# Fitting a minibinder to an abalone thioredoxin-like protein

How can a small helical protein grip a surface where an oily tryptophan ring sits among charged side chains and exposed loop backbone? Covering the ring can pay, but polar groups that lose their water need new partners. This is the problem posed by a thioredoxin-like protein from Haliotis, the abalone. Every structure and outcome here is computed, and none is measured.

Target sequence: MQMLTTKAGFDQALASSAGLVVVFFTADWSGPCRMMKPEAELMATKYSNVAFFMVNVDENSDTAEKCKIEGLPTFKFYKNGTEVDSLVGASGAGFEDKITHNQ

Starting binder, 77 residues: MKEKEMIAIIKLIIGNLKLIKKDLEKQGSKFLARNFKQAIQEFKAYETSVTEEQFKEILEGADILLEIYEKFLKENQ

Structure prediction before any mutation:
């Protein structure tokens, strides 16, 4: 799962993806984010036609601010460059439900 | 370590993070200050009950936050 390190890289990832895009907003100091990372990796393998990316909010703060990230972990769901859904919190079942609903 | 001792250490960590957040605000780093606020909110969930595993995670998270602050200080000399 690719880490997006700049706002330009984030914008390009959304623009270049044809289907559902999922962005996992994370921080290294957050236990819940560390818990959700393997679940997000599993979903990236299971839903191979969904594009998965990560943003570290401490290393890419411009992107986190633009996306108005107010809690962690946050998953943002995009189609055609537009946010279609969002999930805040460490819920594996909730995360997969959002993926399937927005495919 | 006893749960009460772990909670006391967590409260000290939170106090130190709050001081760092105020310094970041004073220095105009609104993005880092917001991230420290989020970390403080996460760690406050453990002020009433904590496992040894959660405590270890909090210590590791606090170390990472201090490294982030140290990097900010170096870059803003």

Each step modifies the best design so far and is compared with it.

## 1. L65V

The binder's Leu65, in helix 3, rests against target Trp29. What happens to binding in the L65V variant? It likely goes down sharply. Valine still reaches the ring, so the contacts do not readily explain so large a loss.

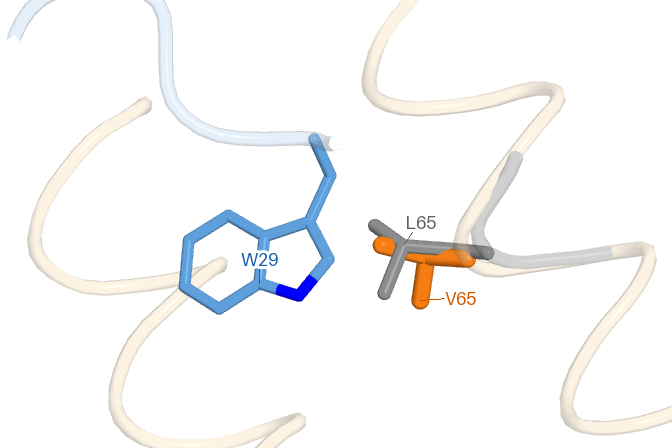
L65V beside target Trp29, with the old side chain gray, the new one orange and target residues blue. Each close-up shows one of several predicted models, with close polar atoms joined by dashes; only those that persist from model to model count as bonds in the text.

## 2. L65A

Is L65A, a deeper cut to the same leucine on target Trp29, likely to make the binder stickier? No, likely less sticky. Alanine only grazes the ring, suggesting lost hydrophobic contact. Yet it costs less than valine, perhaps because it suits a helix better.

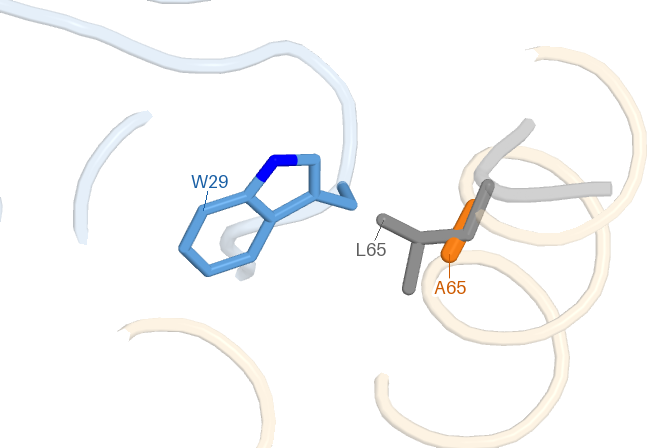
L65A beside target Trp29.

## 3. E42Y

The binder's Glu42, in helix 2, lies against target Ser30 and Pro32 and hydrogen-bonds to Ser30 and the Gly31 backbone. Does E42Y make the binder less sticky? Yes, it is predicted to. Tyrosine keeps the packing and the Gly31 bond but loses the Ser30 bond, which a carboxylate may be better shaped to supply.

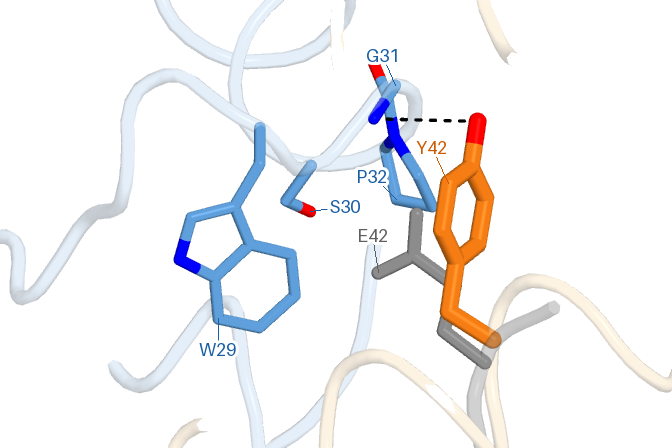
E42Y with target Trp29, Ser30, Gly31 and Pro32.

## 4. E42V

Is E42V, replacing that same partner of target Ser30 and Gly31, an upgrade? No, a large predicted downgrade, with no reliable docking arrangement. Valine's side chain cannot hydrogen-bond, which may leave those polar groups unsatisfied.

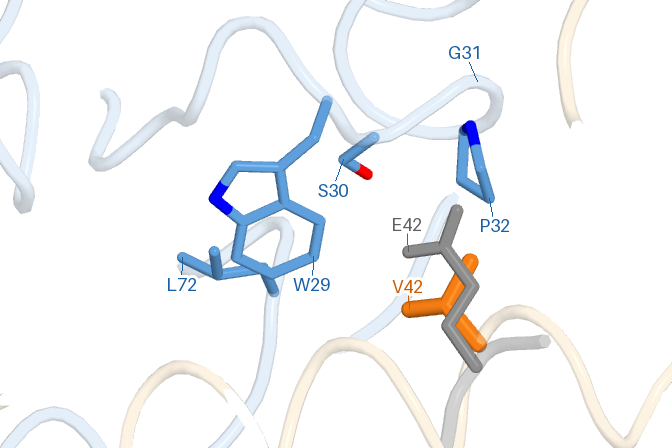
E42V with target Trp29 through Pro32, and Leu72.

## 5. N35I/A39L/E60K/I68V

The binder's Asn35 hydrogen-bonds to target Asp58 and the Val57 backbone. Its Ala39, Glu60 and Ile68 respectively meet target Trp29, brush Arg34 and touch Asp58. What happens to binding with N35I/A39L/E60K/I68V? It likely plunges, and the placement becomes uncertain. Lost hydrogen bonds or crowding could be responsible, but no replacement can be singled out.

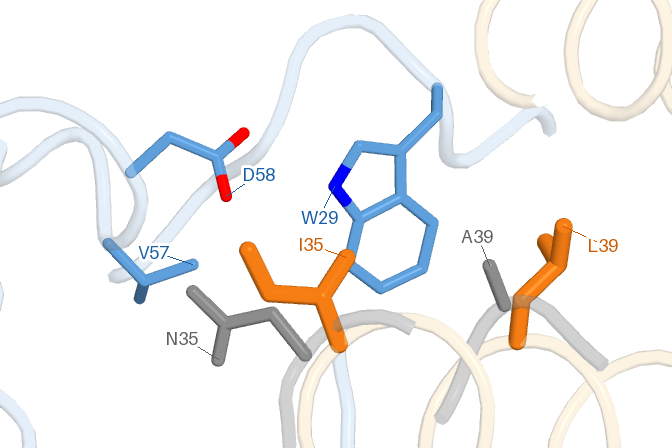
N35I and A39L with target Trp29, Val57 and Asp58.

## 6. F31E

The binder's Phe31, in helix 2, leans on target Ser61 and Glu65. Is F31E likely to make it stickier? No, likely far less sticky, with no trustworthy fit. Trading a broad ring for a negative charge beside an acidic target residue probably removes packing and adds repulsion.

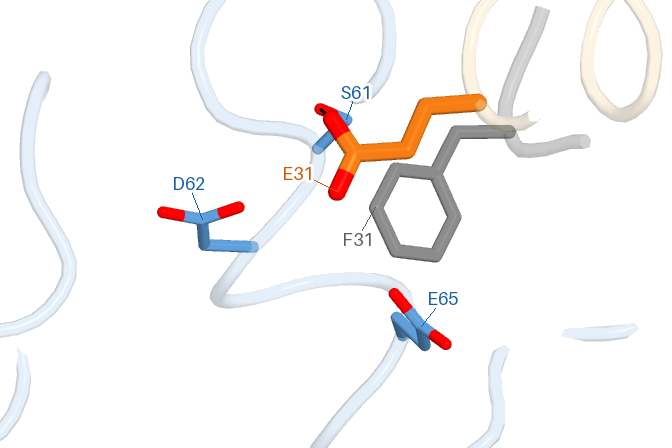
F31E with target Ser61, Asp62 and Glu65.

## 7. R34Y/Q38E/F43D/I68L

The binder's Arg34 touches target Glu65, and its Gln38 bonds to the target's Ile69 backbone. Binder Phe43 and Ile68 respectively skim target Trp29 and meet Asp58. Does R34Y/Q38E/F43D/I68L reduce stickiness? Yes, greatly, by prediction, and no convincing complex emerges. The added negative charge may suit this acidic site poorly, though the individual effects are unresolved.

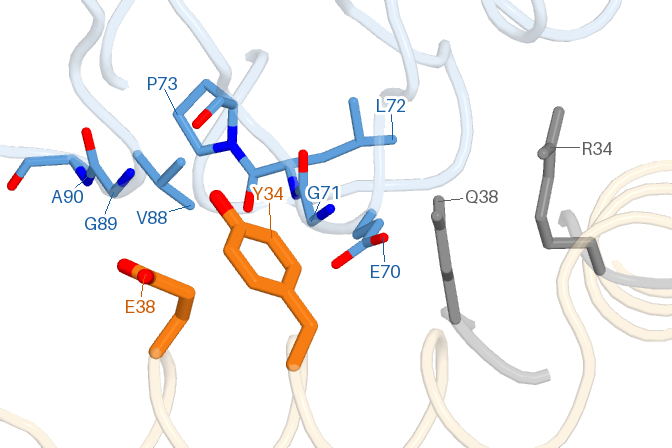
Q38E and R34Y, laid onto the earlier pose, near target Glu70, Gly71 and Leu72.

## 8. E53D

The binder's Glu53, in helix 3, has no lasting target contact. Is E53D an upgrade? Yes, a large predicted one, and it is carried forward.

Aspartate makes no steady contact either, but the interface shifts. Binder Phe31 gains target Ala64, binder Arg34 moves from target Glu65 to Glu70, and binder Asn35 settles against target Trp29. Hydrogen bonds to the target's Val57 and Ile69 backbone disappear. The benefit seems indirect, and its cause is unclear.

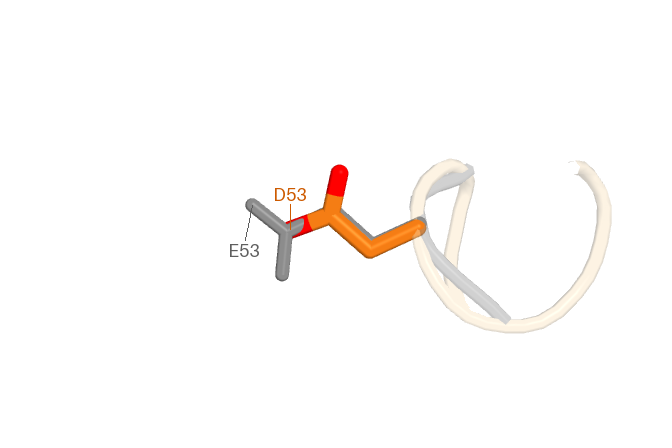
E53D, with the old binder laid onto the new pose and no target residue close enough to draw.

## 9. F31Y/Q38S/F43I/L65F

Binder Phe31 now covers target Val57, Ser61, Ala64 and Glu65. Binder Gln38 touches target Trp29, Gly71 and Leu72, bonding to the last one's backbone. Binder Leu65 rests on target Trp29, which binder Phe43 grazes. What happens to binding with F31Y/Q38S/F43I/L65F? It likely drops steeply, leaving no dependable pose. Serine may be too short for the backbone bond, but that is only one possible cause.

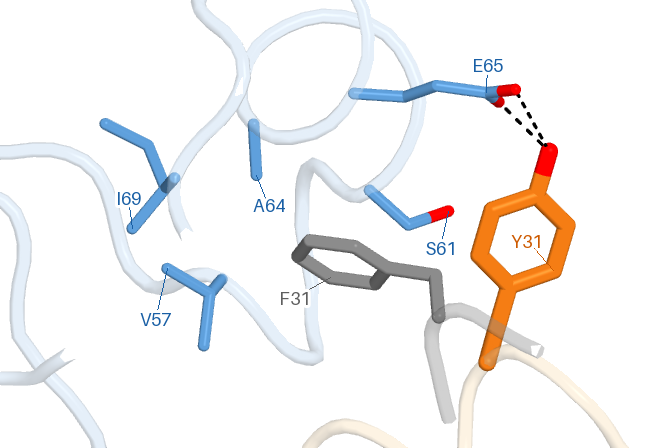
F31Y with target Val57, Ser61, Ala64, Glu65 and Ile69.

## 10. Q54E

The binder's Gln54 makes no regular target contact. Is Q54E likely to make it stickier? No, likely much less sticky. Glutamate also stays clear, but the Val57 and Ile69 backbone bonds return, while binder Phe31 loses target Val57 and Ala64. The interface seems to slip toward its starting arrangement, for reasons the contacts do not reveal.

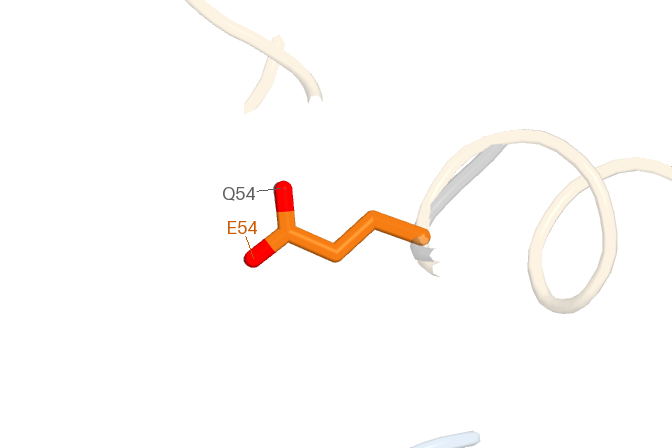
Q54E, with the old binder laid onto the new pose and no target residue close enough to draw.

## 11. R34V

The binder's Arg34 lies against target Glu70. Does R34V make it less sticky? Yes, much less in the prediction. Valine holds no steady contact, and binder Gln38 trades its bond to the target's Leu72 backbone for one to Glu70's. Reach and positive charge probably both matter here.

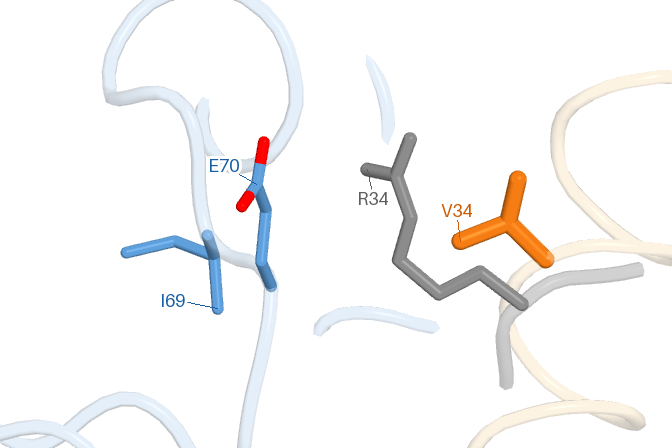
R34V with target Ile69 and Glu70.

## 12. I64F

The binder's Ile64 sits against target Asp28 and Trp29. Is I64F an upgrade? No, a large predicted downgrade. Phenylalanine keeps both neighbors, but binder Phe31 loses target Val57 and Ala64, and binder Asn35 leaves target Trp29. The bulkier ring may lever helix 2 out of position.

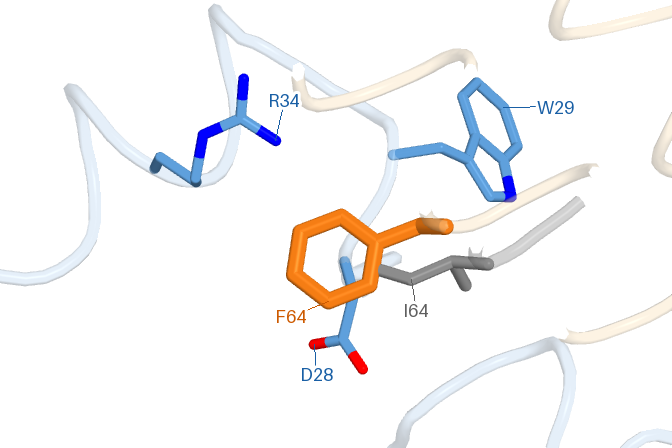
I64F with target Asp28, Trp29 and Arg34.

## 13. G61A

The binder's Gly61, in helix 3, hardly reaches target Trp29. What happens to binding with G61A? It likely goes up, and this becomes the best design so far. Alanine's methyl group meets the ring, probably filling a small gap, and may also steady the helix.

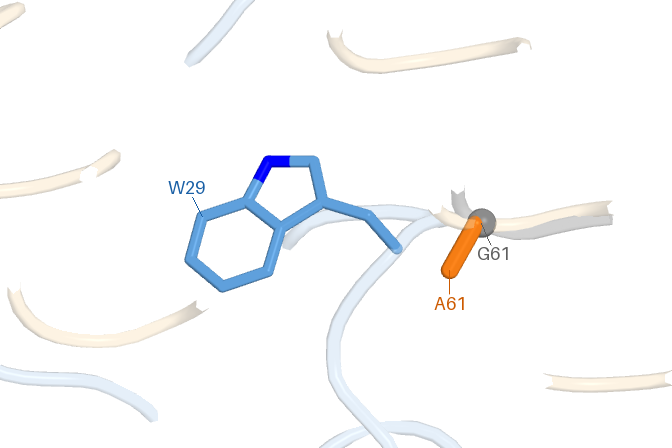
G61A beside target Trp29.

## 14. I68N

The binder's Ile68 contacts target Asp58. Is I68N likely to make it stickier? No, likely unchanged, so isoleucine stays. Asparagine keeps the contact and adds a hydrogen bond, which may only repay the cost of shedding water.

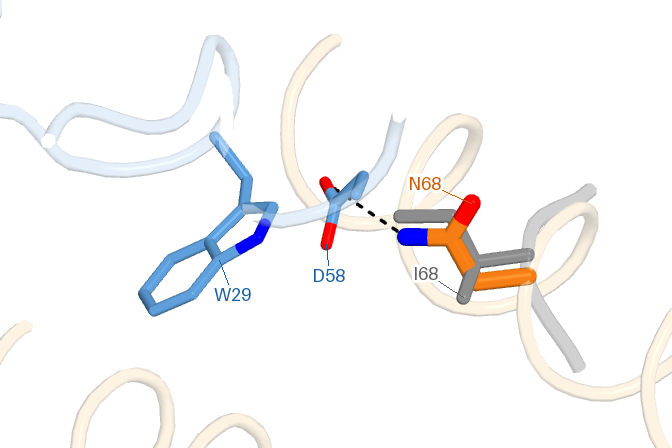
I68N with target Trp29 and Asp58.

## 15. F31M/N35W/A39I/L65Y

Binder Phe31 covers target Val57, Ala64, Glu65 and Ile69, while binder Asn35, Ala39 and Leu65 surround target Trp29. Does F31M/N35W/A39I/L65Y lessen stickiness? Yes, a severe loss is predicted, with no credible docking. Three larger side chains may overfill the space around the tryptophan, though losing the phenylalanine could also matter.

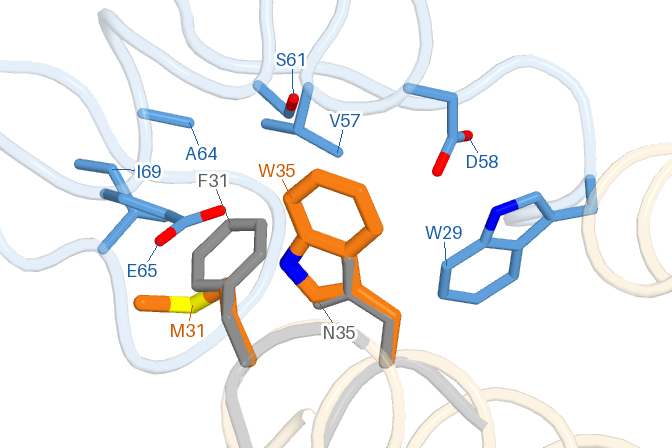
F31M and N35W, laid onto the earlier pose, near target Trp29, Val57, Asp58 and Glu65.

## 16. Q41E

The binder's Gln41, in helix 2, has no consistent target partner. Is Q41E an upgrade? No, more of a predicted sidegrade, and it is not kept. Glutamate finds no partner either and probably faces water.

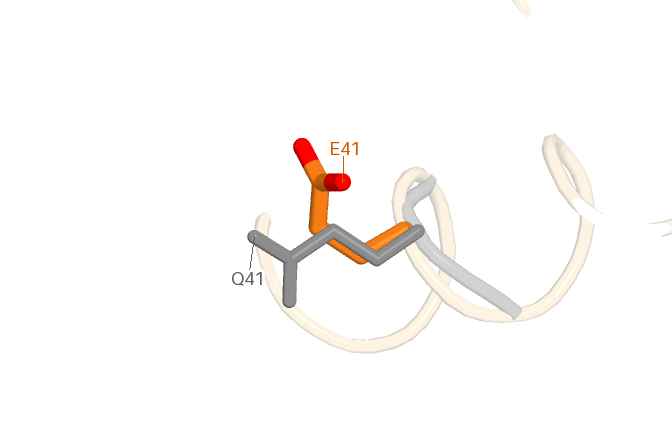
Q41E, with no target residue close enough to draw.

## 17. N35Q

The binder's Asn35 nestles against target Trp29. What happens to binding with N35Q? It likely stays put, and asparagine remains. Glutamine brushes target Trp29, Val57, Asp58 and Leu72, apparently exchanging one firm contact for several light ones.

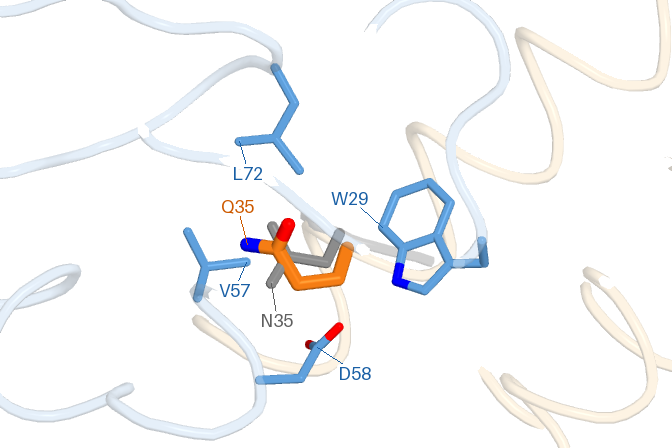
N35Q with target Trp29, Val57, Asp58 and Leu72.

## 18. N16V/R34K/E57F/E67K

Binder Arg34 touches target Glu70, and binder Glu57 forms a salt bridge with the target's own Arg34. Binder Asn16 and Glu67 lack steady target contacts. Is N16V/R34K/E57F/E67K likely to make the binder stickier? Yes, likely stickier, and all four replacements are carried forward.

Binder Lys34 forms a salt bridge with target Glu70 and bonds to the Ile69 backbone. Binder Phe57 spreads across target Trp29, Ser30, Gly31 and Arg34, while binder Glu60 takes over the salt bridge to that arginine. The other two replacements stay out of contact. Added packing with preserved charge pairing could explain the gain, but no replacement is tested alone.

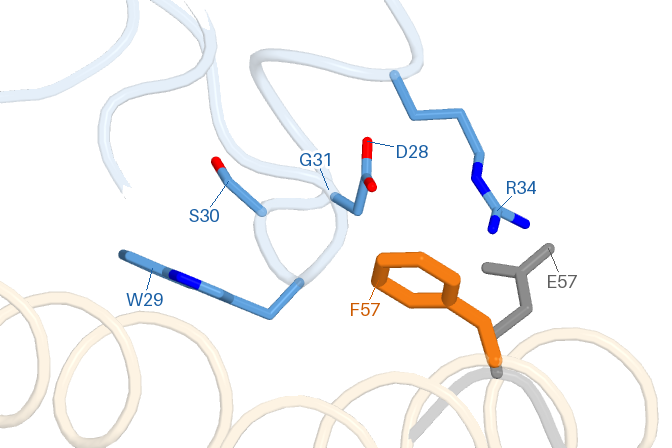
E57F with target Asp28, Trp29, Ser30, Gly31 and Arg34.

## 19. F31N/K34R/Q38N/L65N

Binder Phe31 covers the target patch around Val57 and Ala64, and binder Lys34 pairs with target Glu70. Binder Gln38 bonds to the target's Leu72 backbone and, like binder Leu65, touches target Trp29. Does F31N/K34R/Q38N/L65N make the binder less sticky? Yes, likely far less, and its position becomes unreliable. Losing two hydrophobic side chains is a plausible cause, though the four effects cannot be separated.

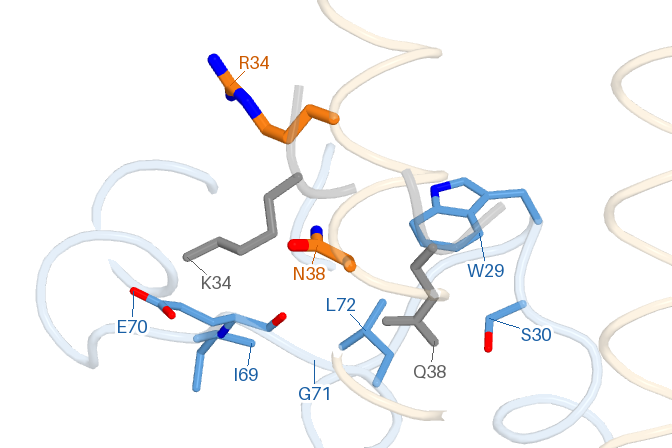
Q38N and K34R with target Trp29, Ser30, Ile69, Glu70, Gly71 and Leu72.

## What does this target want from a binder?

The best design overall comes from step 18 and carries N16V/R34K/E53D/E57F/G61A/E67K. Its interface is confidently modelled, and it is predicted to bind far better than the start.

Final binder: MKEKEMIAIIKLIIGVLKLIKKDLEKQGSKFLAKNFKQAIQEFKAYETSVTEDQFKFILEAADILLKIYEKFLKENQ

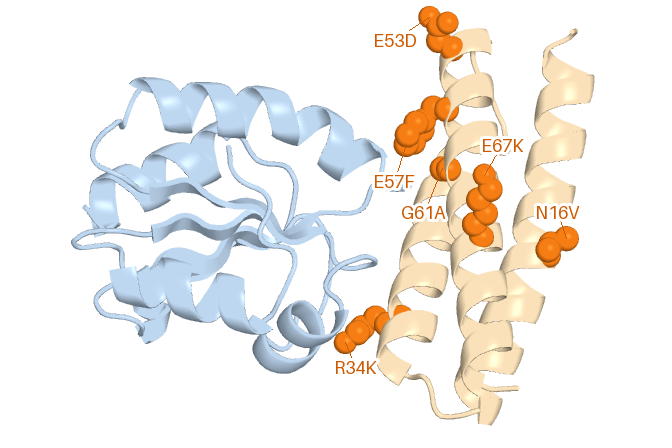
The final complex, with the target pale blue, the binder pale orange and side chains that differ from the start as orange spheres.

The predictions favor a close-fitting cradle for target Trp29: small alanines at binder positions 39 and 61, isoleucine at 64, leucine at 65 and an amide at 35. Binder Phe57 extends the cradle, though its support comes only from a combined change. Binder Phe31 supplies a second hydrophobic contact around target Val57 and Ala64.

Around this packing, they favor polar groups with matching partners: binder Glu42 for target Ser30 and Gly31, binder Gln38 for the target's Leu72 backbone, a long positive side chain at 34 for target Glu70, and binder Glu60 for target Arg34. Binder positions 41 and 68 tolerate the replacements tried.

The predictions disfavor shortening binder residue 65, enlarging 64, putting an acid at 31, or placing valine at 34 or 42. They also favor Asp53 and Gln54 in the binder, a reminder that residues without steady target contacts can still influence the fit.